# Designing a minibinder for an Aggregatilinea response regulator

The target is a response regulator from Aggregatilinea.

Target sequence: MPKILVVEDDGDLLYLYGTVLTRRGYGIEPVKRSADALLHLTNEPFDLIILDIGMPDISGLRILEFTHGDARLKQIPVIVVSANEQNASSARAWGVQHFFVKPVKMQDLVTLVDRLLQSSGGETGQT

Starting binder: MKLEELKELRSELVDVILDFQSSGGKDREVIERFIKLKEILSERFGIPMEVDEDRLFEVIENDDLFKKVFRFMIRFLKKIDAKIEEMEEEERR

All structures and outcomes described here come from model predictions rather than experiments.

## The helical face and the target's K105 loop

Q: What do V14L, L41K and F70L do to the starting binder?

A: They are predicted to impair binding, so the starting design remains the parent, the best design so far. Binder V14 lay against target T19 and R23, F70 covered target D12, L13 and L16, and L41 had no stable contact. The variant cannot be placed reliably on the target, leaving the cause open.

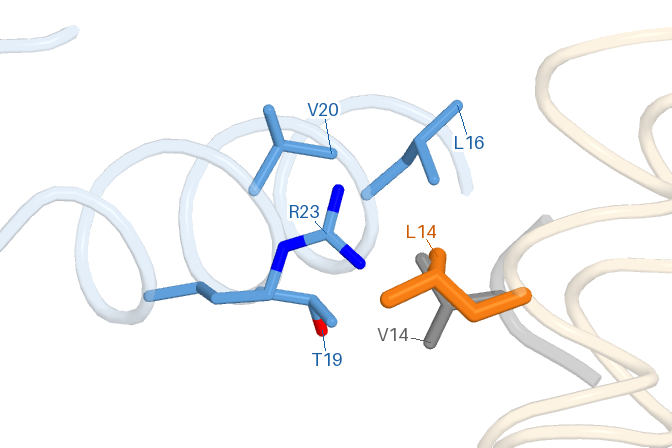
V14L near target L16, T19, V20 and R23, with the old side chain gray, the new one orange and target residues blue. Only one of the repeated predictions is pictured each time, with dashes for its possible hydrogen bonds; the text counts only contacts that most of the models share.

Q: How does Q21E, in binder helix 1, fare?

A: It is predicted to bind better and becomes the parent. Q21 hydrogen-bonded to the backbone of target V104. E21 instead bonds to the M106 backbone and rests against K105 and M106, plausibly because a carboxylate suits a backbone NH beside a lysine. In helix 4, binder R71 replaces K67 as the partner of target D10, and R75 gains a salt bridge to D12.

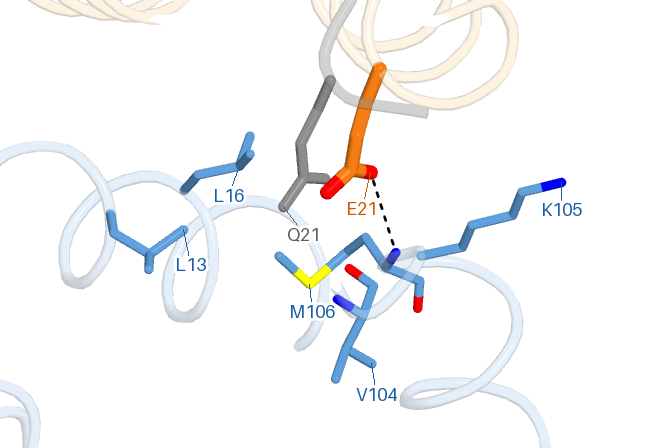
Q21E beside target V104, K105 and M106.

Q: What about M1S, S22E and F70L?

A: This variant scores above the parent and replaces it. S22 only grazed target K105, whereas E22 lies along it and hydrogen-bonds to it through the binder backbone. L70 gives up the contact F70 had with target L16, and position 1 has no stable contact either way. E22 is a plausible contributor, but the mutations are not separated.

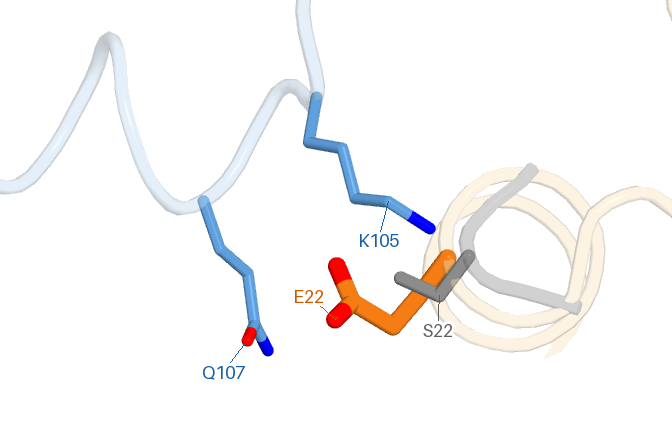
S22E with target K105 and Q107.

Q: What follows from L18Y, E22S and L77Y?

A: Predicted binding is far weaker, and the parent stays. L18 sat against target V20 and M106. The bulkier Y18 reaches target L13 and Y17, S22 moves toward P103 and V104, and Y77 hydrogen-bonds to R23. The binder shifts, its V14 and D15 lose target R23, and its R10 approaches that like charge. The tyrosines may be too large for the original fit.

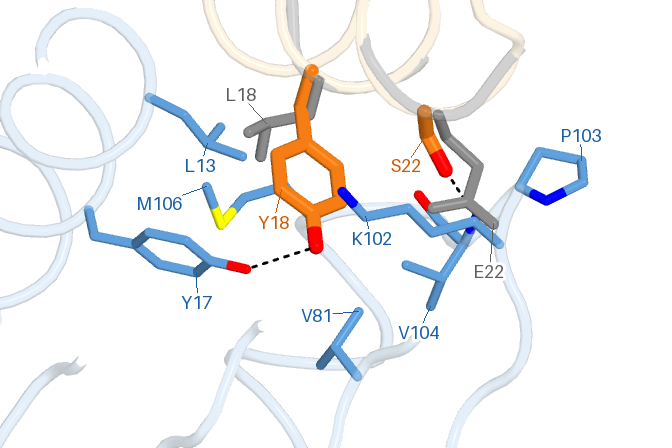
L18Y and E22S near target L13, Y17, P103, V104 and M106, with the old binder laid onto the new pose.

Q: What happens with S11N, E21M and R71E?

A: The variant scores far below the parent. M21 touches target L16 but loses the E21 contacts with K105 and M106. E71 replaces salt bridges to target D10 and D12 with probable repulsion. Either change could be costly, while position 11 still just brushes target R23.

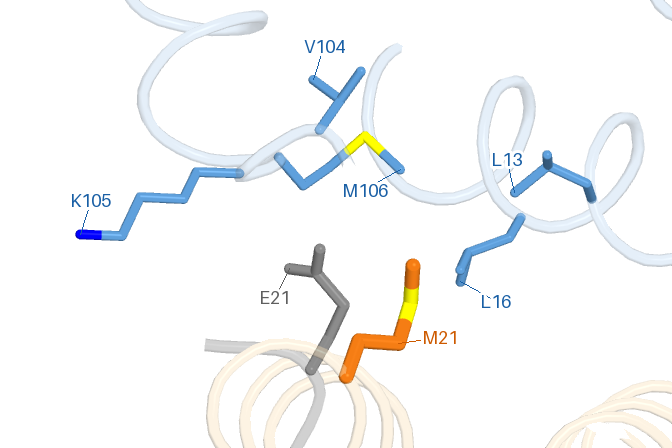
E21M among target L16, V104, K105 and M106.

## Around the target's K105, D12 and L16

Q: How do G24D and K78M compare with the parent?

A: Together they are predicted to improve binding, and both are carried forward. In the binder loop after helix 1, D24 forms a salt bridge to target K105 where glycine had no stable contact, and the E21 backbone now bonds to that lysine too. M78 loses the salt bridge K78 made to target D12 but lies against D12 and Y15. The added charge pair may explain the gain, though neither mutation is tested alone.

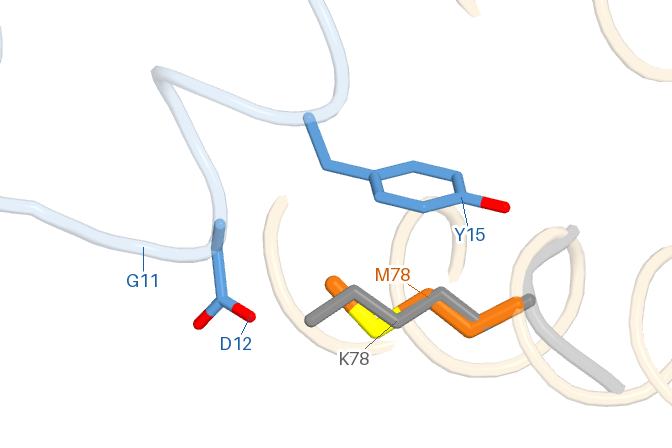
K78M with target G11, D12 and Y15.

Q: What does R75Y do in helix 4?

A: It is predicted to bind worse and is dropped. R75 leaned on target D12 and formed a salt bridge with it, while Y75 finds no lasting contact. A new bond from the binder's S11 backbone to target R23 apparently cannot make up for the lost charge pair.

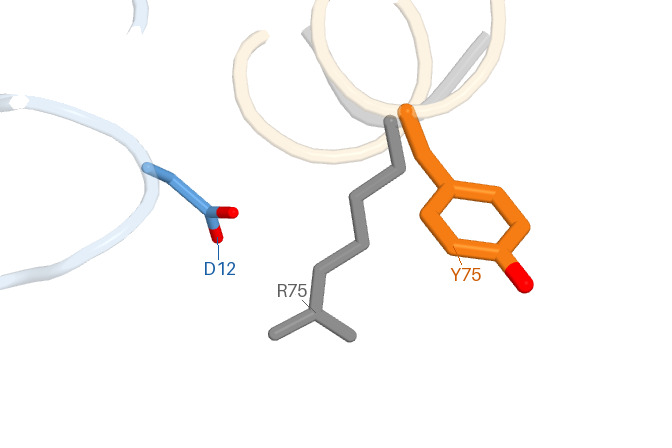
R75Y near target D12.

Q: And I17E, in helix 1?

A: Predicted binding is weaker, so isoleucine stays. I17 nestled against target L16, which E17 hardly reaches. A carboxylate is probably a poor partner for this nonpolar surface.

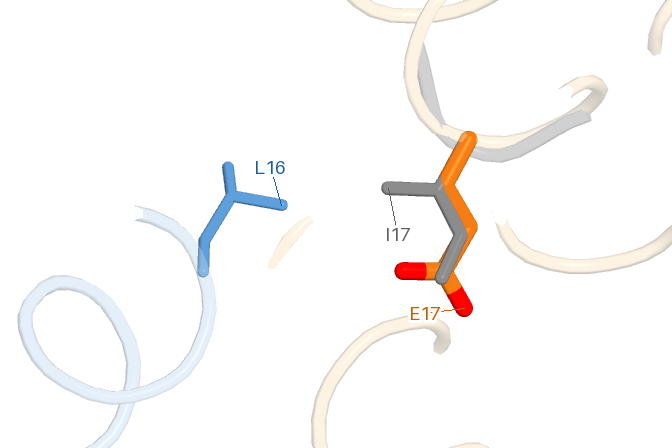
I17E beside target L16.

Q: What is the effect of E22Q?

A: The variant scores level with the parent, which is retained. The backbone hydrogen bond to target K105 disappears, and Q22 only skims K105 and Q107. With binder D24 already paired to the lysine, a charge at 22 seems dispensable.

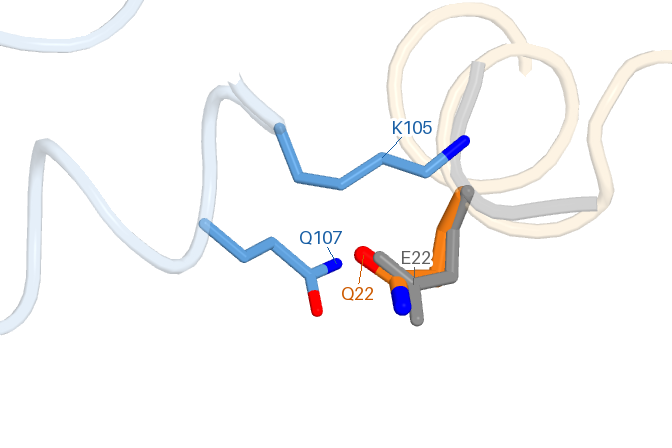
E22Q with target K105 and Q107.

Q: How do I17F, E21D and E22D turn out?

A: They are predicted to impair binding greatly. F17 still meets target L16. D21 keeps the hydrogen bonds to target K105 and M106 but no longer lies against them, and D22 loses its bond to K105. Binder L18 and L77 also lose target V20 and T19, respectively. Shorter acids and a larger ring may together spoil the fit.

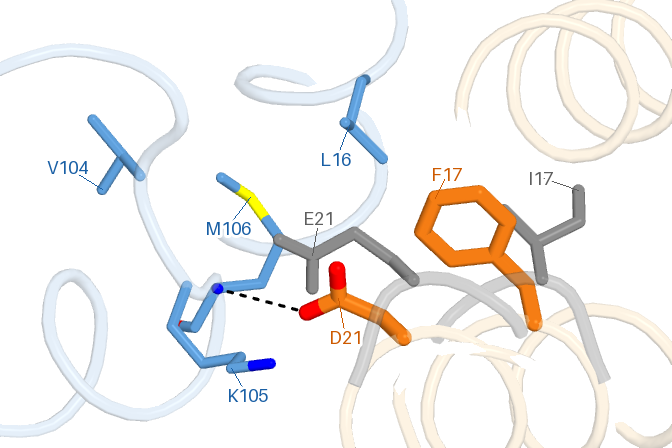
E21D and I17F near target L16, K105 and M106.

## Binder helices 4 and 1

Q: What comes of R71L and M78L?

A: This pair scores far below the parent. L71 still touches target D12 but cannot form the arginine's salt bridges to D10 and D12. L78 keeps target Y15 and loses D12. Leaving the acidic patch with fewer polar partners is a possible cause.

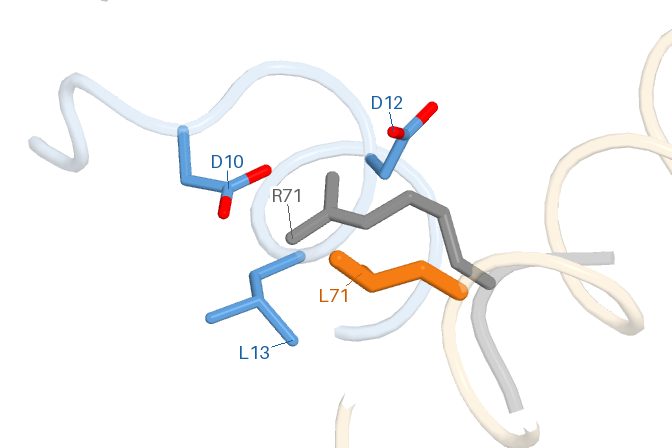
R71L near target D10, D12 and L13.

Q: What about D15K, L18F and E21Q?

A: The variant is predicted to bind much worse. It has no dependable pose, so its contacts are unknown. The mutations reverse the charge that paired with target R23, enlarge the side chain against V20 and M106, and neutralize the glutamate beside K105. Any of these could contribute.

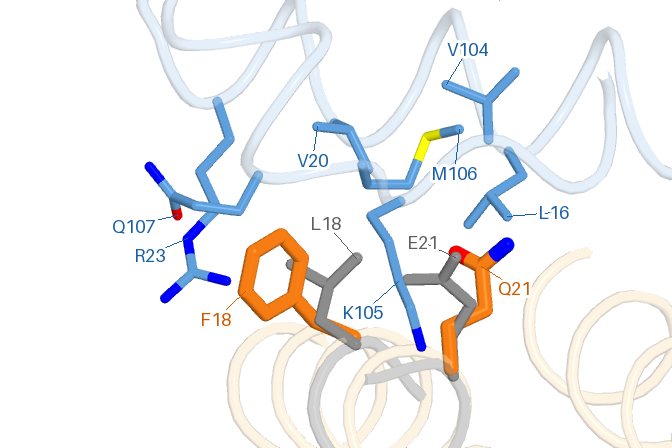
E21Q and L18F near target V20, R23, K105 and M106.

Q: How do R71N and M78V fare?

A: Predicted binding is essentially unchanged, and the parent stays. N71 touches target D12 without the salt bridges, and V78 keeps only Y15, much like the two leucines. Here, however, binder K67 pairs with target D10. That backup, or the polarity of asparagine, may explain the milder result.

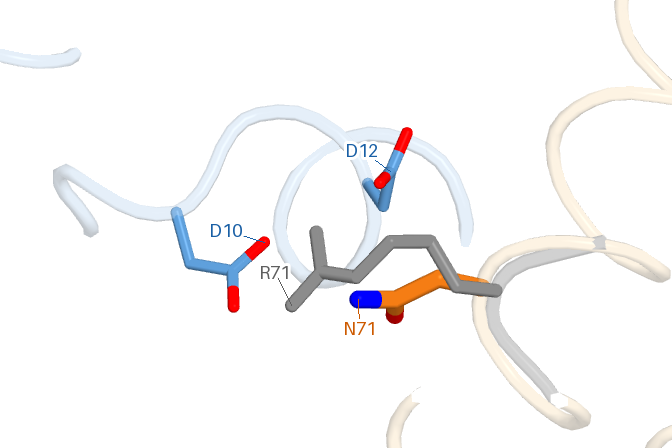
R71N with target D10 and D12.

Q: What do V14L, R71S and M78K do?

A: They score about even with the parent and are not adopted. L14 meets target T19 and R23 as valine did, so leucine can fit here, although binder L77 loses T19. S71 drops both salt bridges, but binder K67 pairs with target D10 and K78 with D12. Neighbouring lysines appear able to stand in for the arginine.

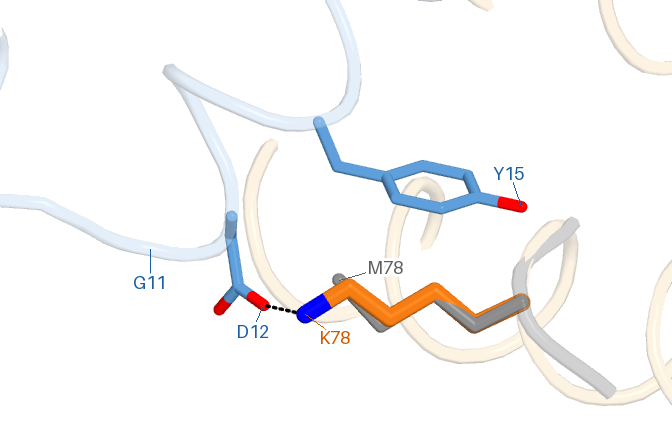
M78K beside target G11, D12 and Y15.

Q: What is the result of R10N, E21T and E22D?

A: Predicted binding is weaker than the parent's. N10 loses a faint contact with target T19. T21 keeps target M106, and D22 bonds to the backbone of M106 and Q107, but both leave K105. The new bonds may not repay the looser hold on that lysine.

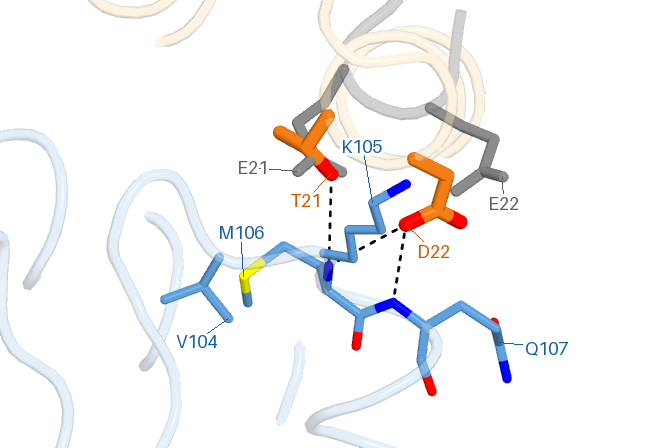
E21T and E22D near target K105, M106 and Q107.

Q: What happens with D24E, R75L and L77I?

A: The variant scores well below the parent, by a large margin. E24 loses the salt bridge to target K105, L75 loses the one to D12, and I77 scarcely reaches Y15 and T19, which L77 covered. The R75 loss echoes R75Y, but with three sites disturbed, no single mutation can be blamed.

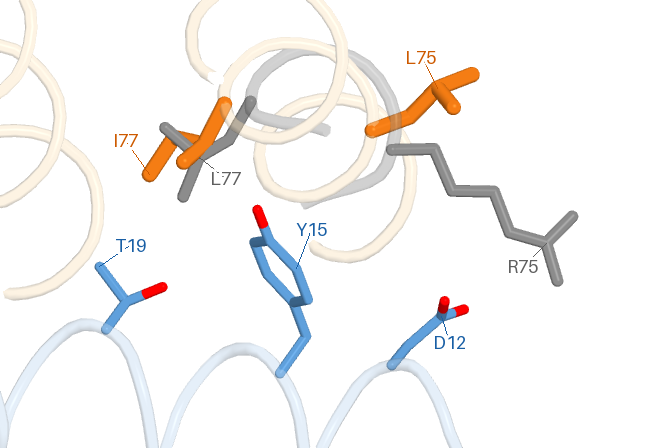
L77I and R75L near target D12, Y15 and T19.

Q: What does L77Q do?

A: Predicted binding stays about the same, and leucine is retained. Q77 still lies against target Y15 and now hydrogen-bonds to T19, whose hydroxyl can suit a polar partner. That bond may offset losses elsewhere: binder I17 leaves target L16, and E22 loses its bond to K105.

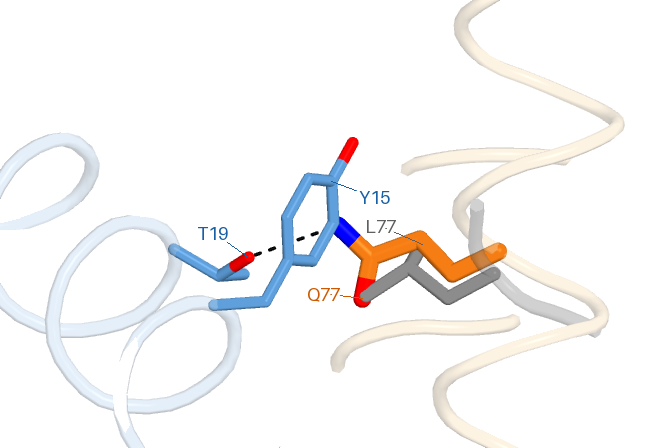
L77Q with target Y15 and T19.

## The whole interface

The best design carries M1S, Q21E, S22E, G24D, F70L and K78M. It is predicted to bind far better than the starting binder, with a confidently modelled interface.

Final binder: SKLEELKELRSELVDVILDFEESDGKDREVIERFIKLKEILSERFGIPMEVDEDRLFEVIENDDLFKKVLRFMIRFLMKIDAKIEEMEEEERR

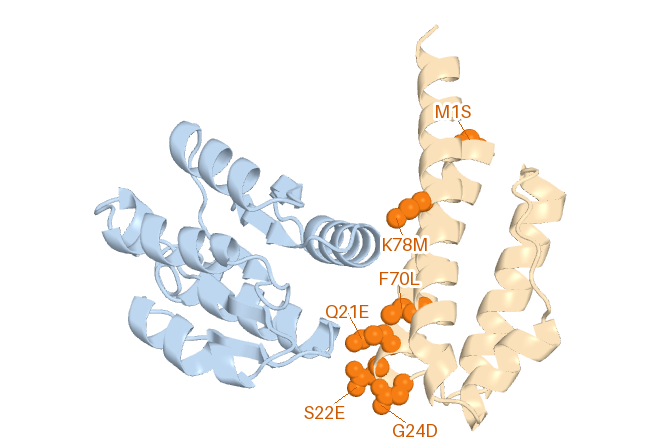
The final complex, with the target pale blue, the binder pale orange and side chains that differ from the start as orange spheres.

The predictions favor a nonpolar centre flanked by complementary charges. In the centre, binder V14, I17, L18, I74, L77 and M78 cover target Y15, L16, T19, V20 and M106. Medium-sized aliphatic side chains suit this surface, though 77 tolerates glutamine and 78 can be lysine or valine in some combinations. At the rim, binder D15 pairs with target R23, and D81 hydrogen-bonds to Y15.

Around target K105 and M106, the predictions favor glutamate at binder 21, the only improvement isolated by a single mutation, and aspartate at 24. Position 22 accepts glutamate or glutamine. Opposite target D10 and D12, they favor positive charge: R75, together with R71 or a nearby lysine.

The predictions argue against an acid at 17 and against giving up R75. With less certainty, because the mutations came in groups, they also disfavor aromatic rings at 18, shorter or uncharged residues at 21, and glutamate or leucine at 71.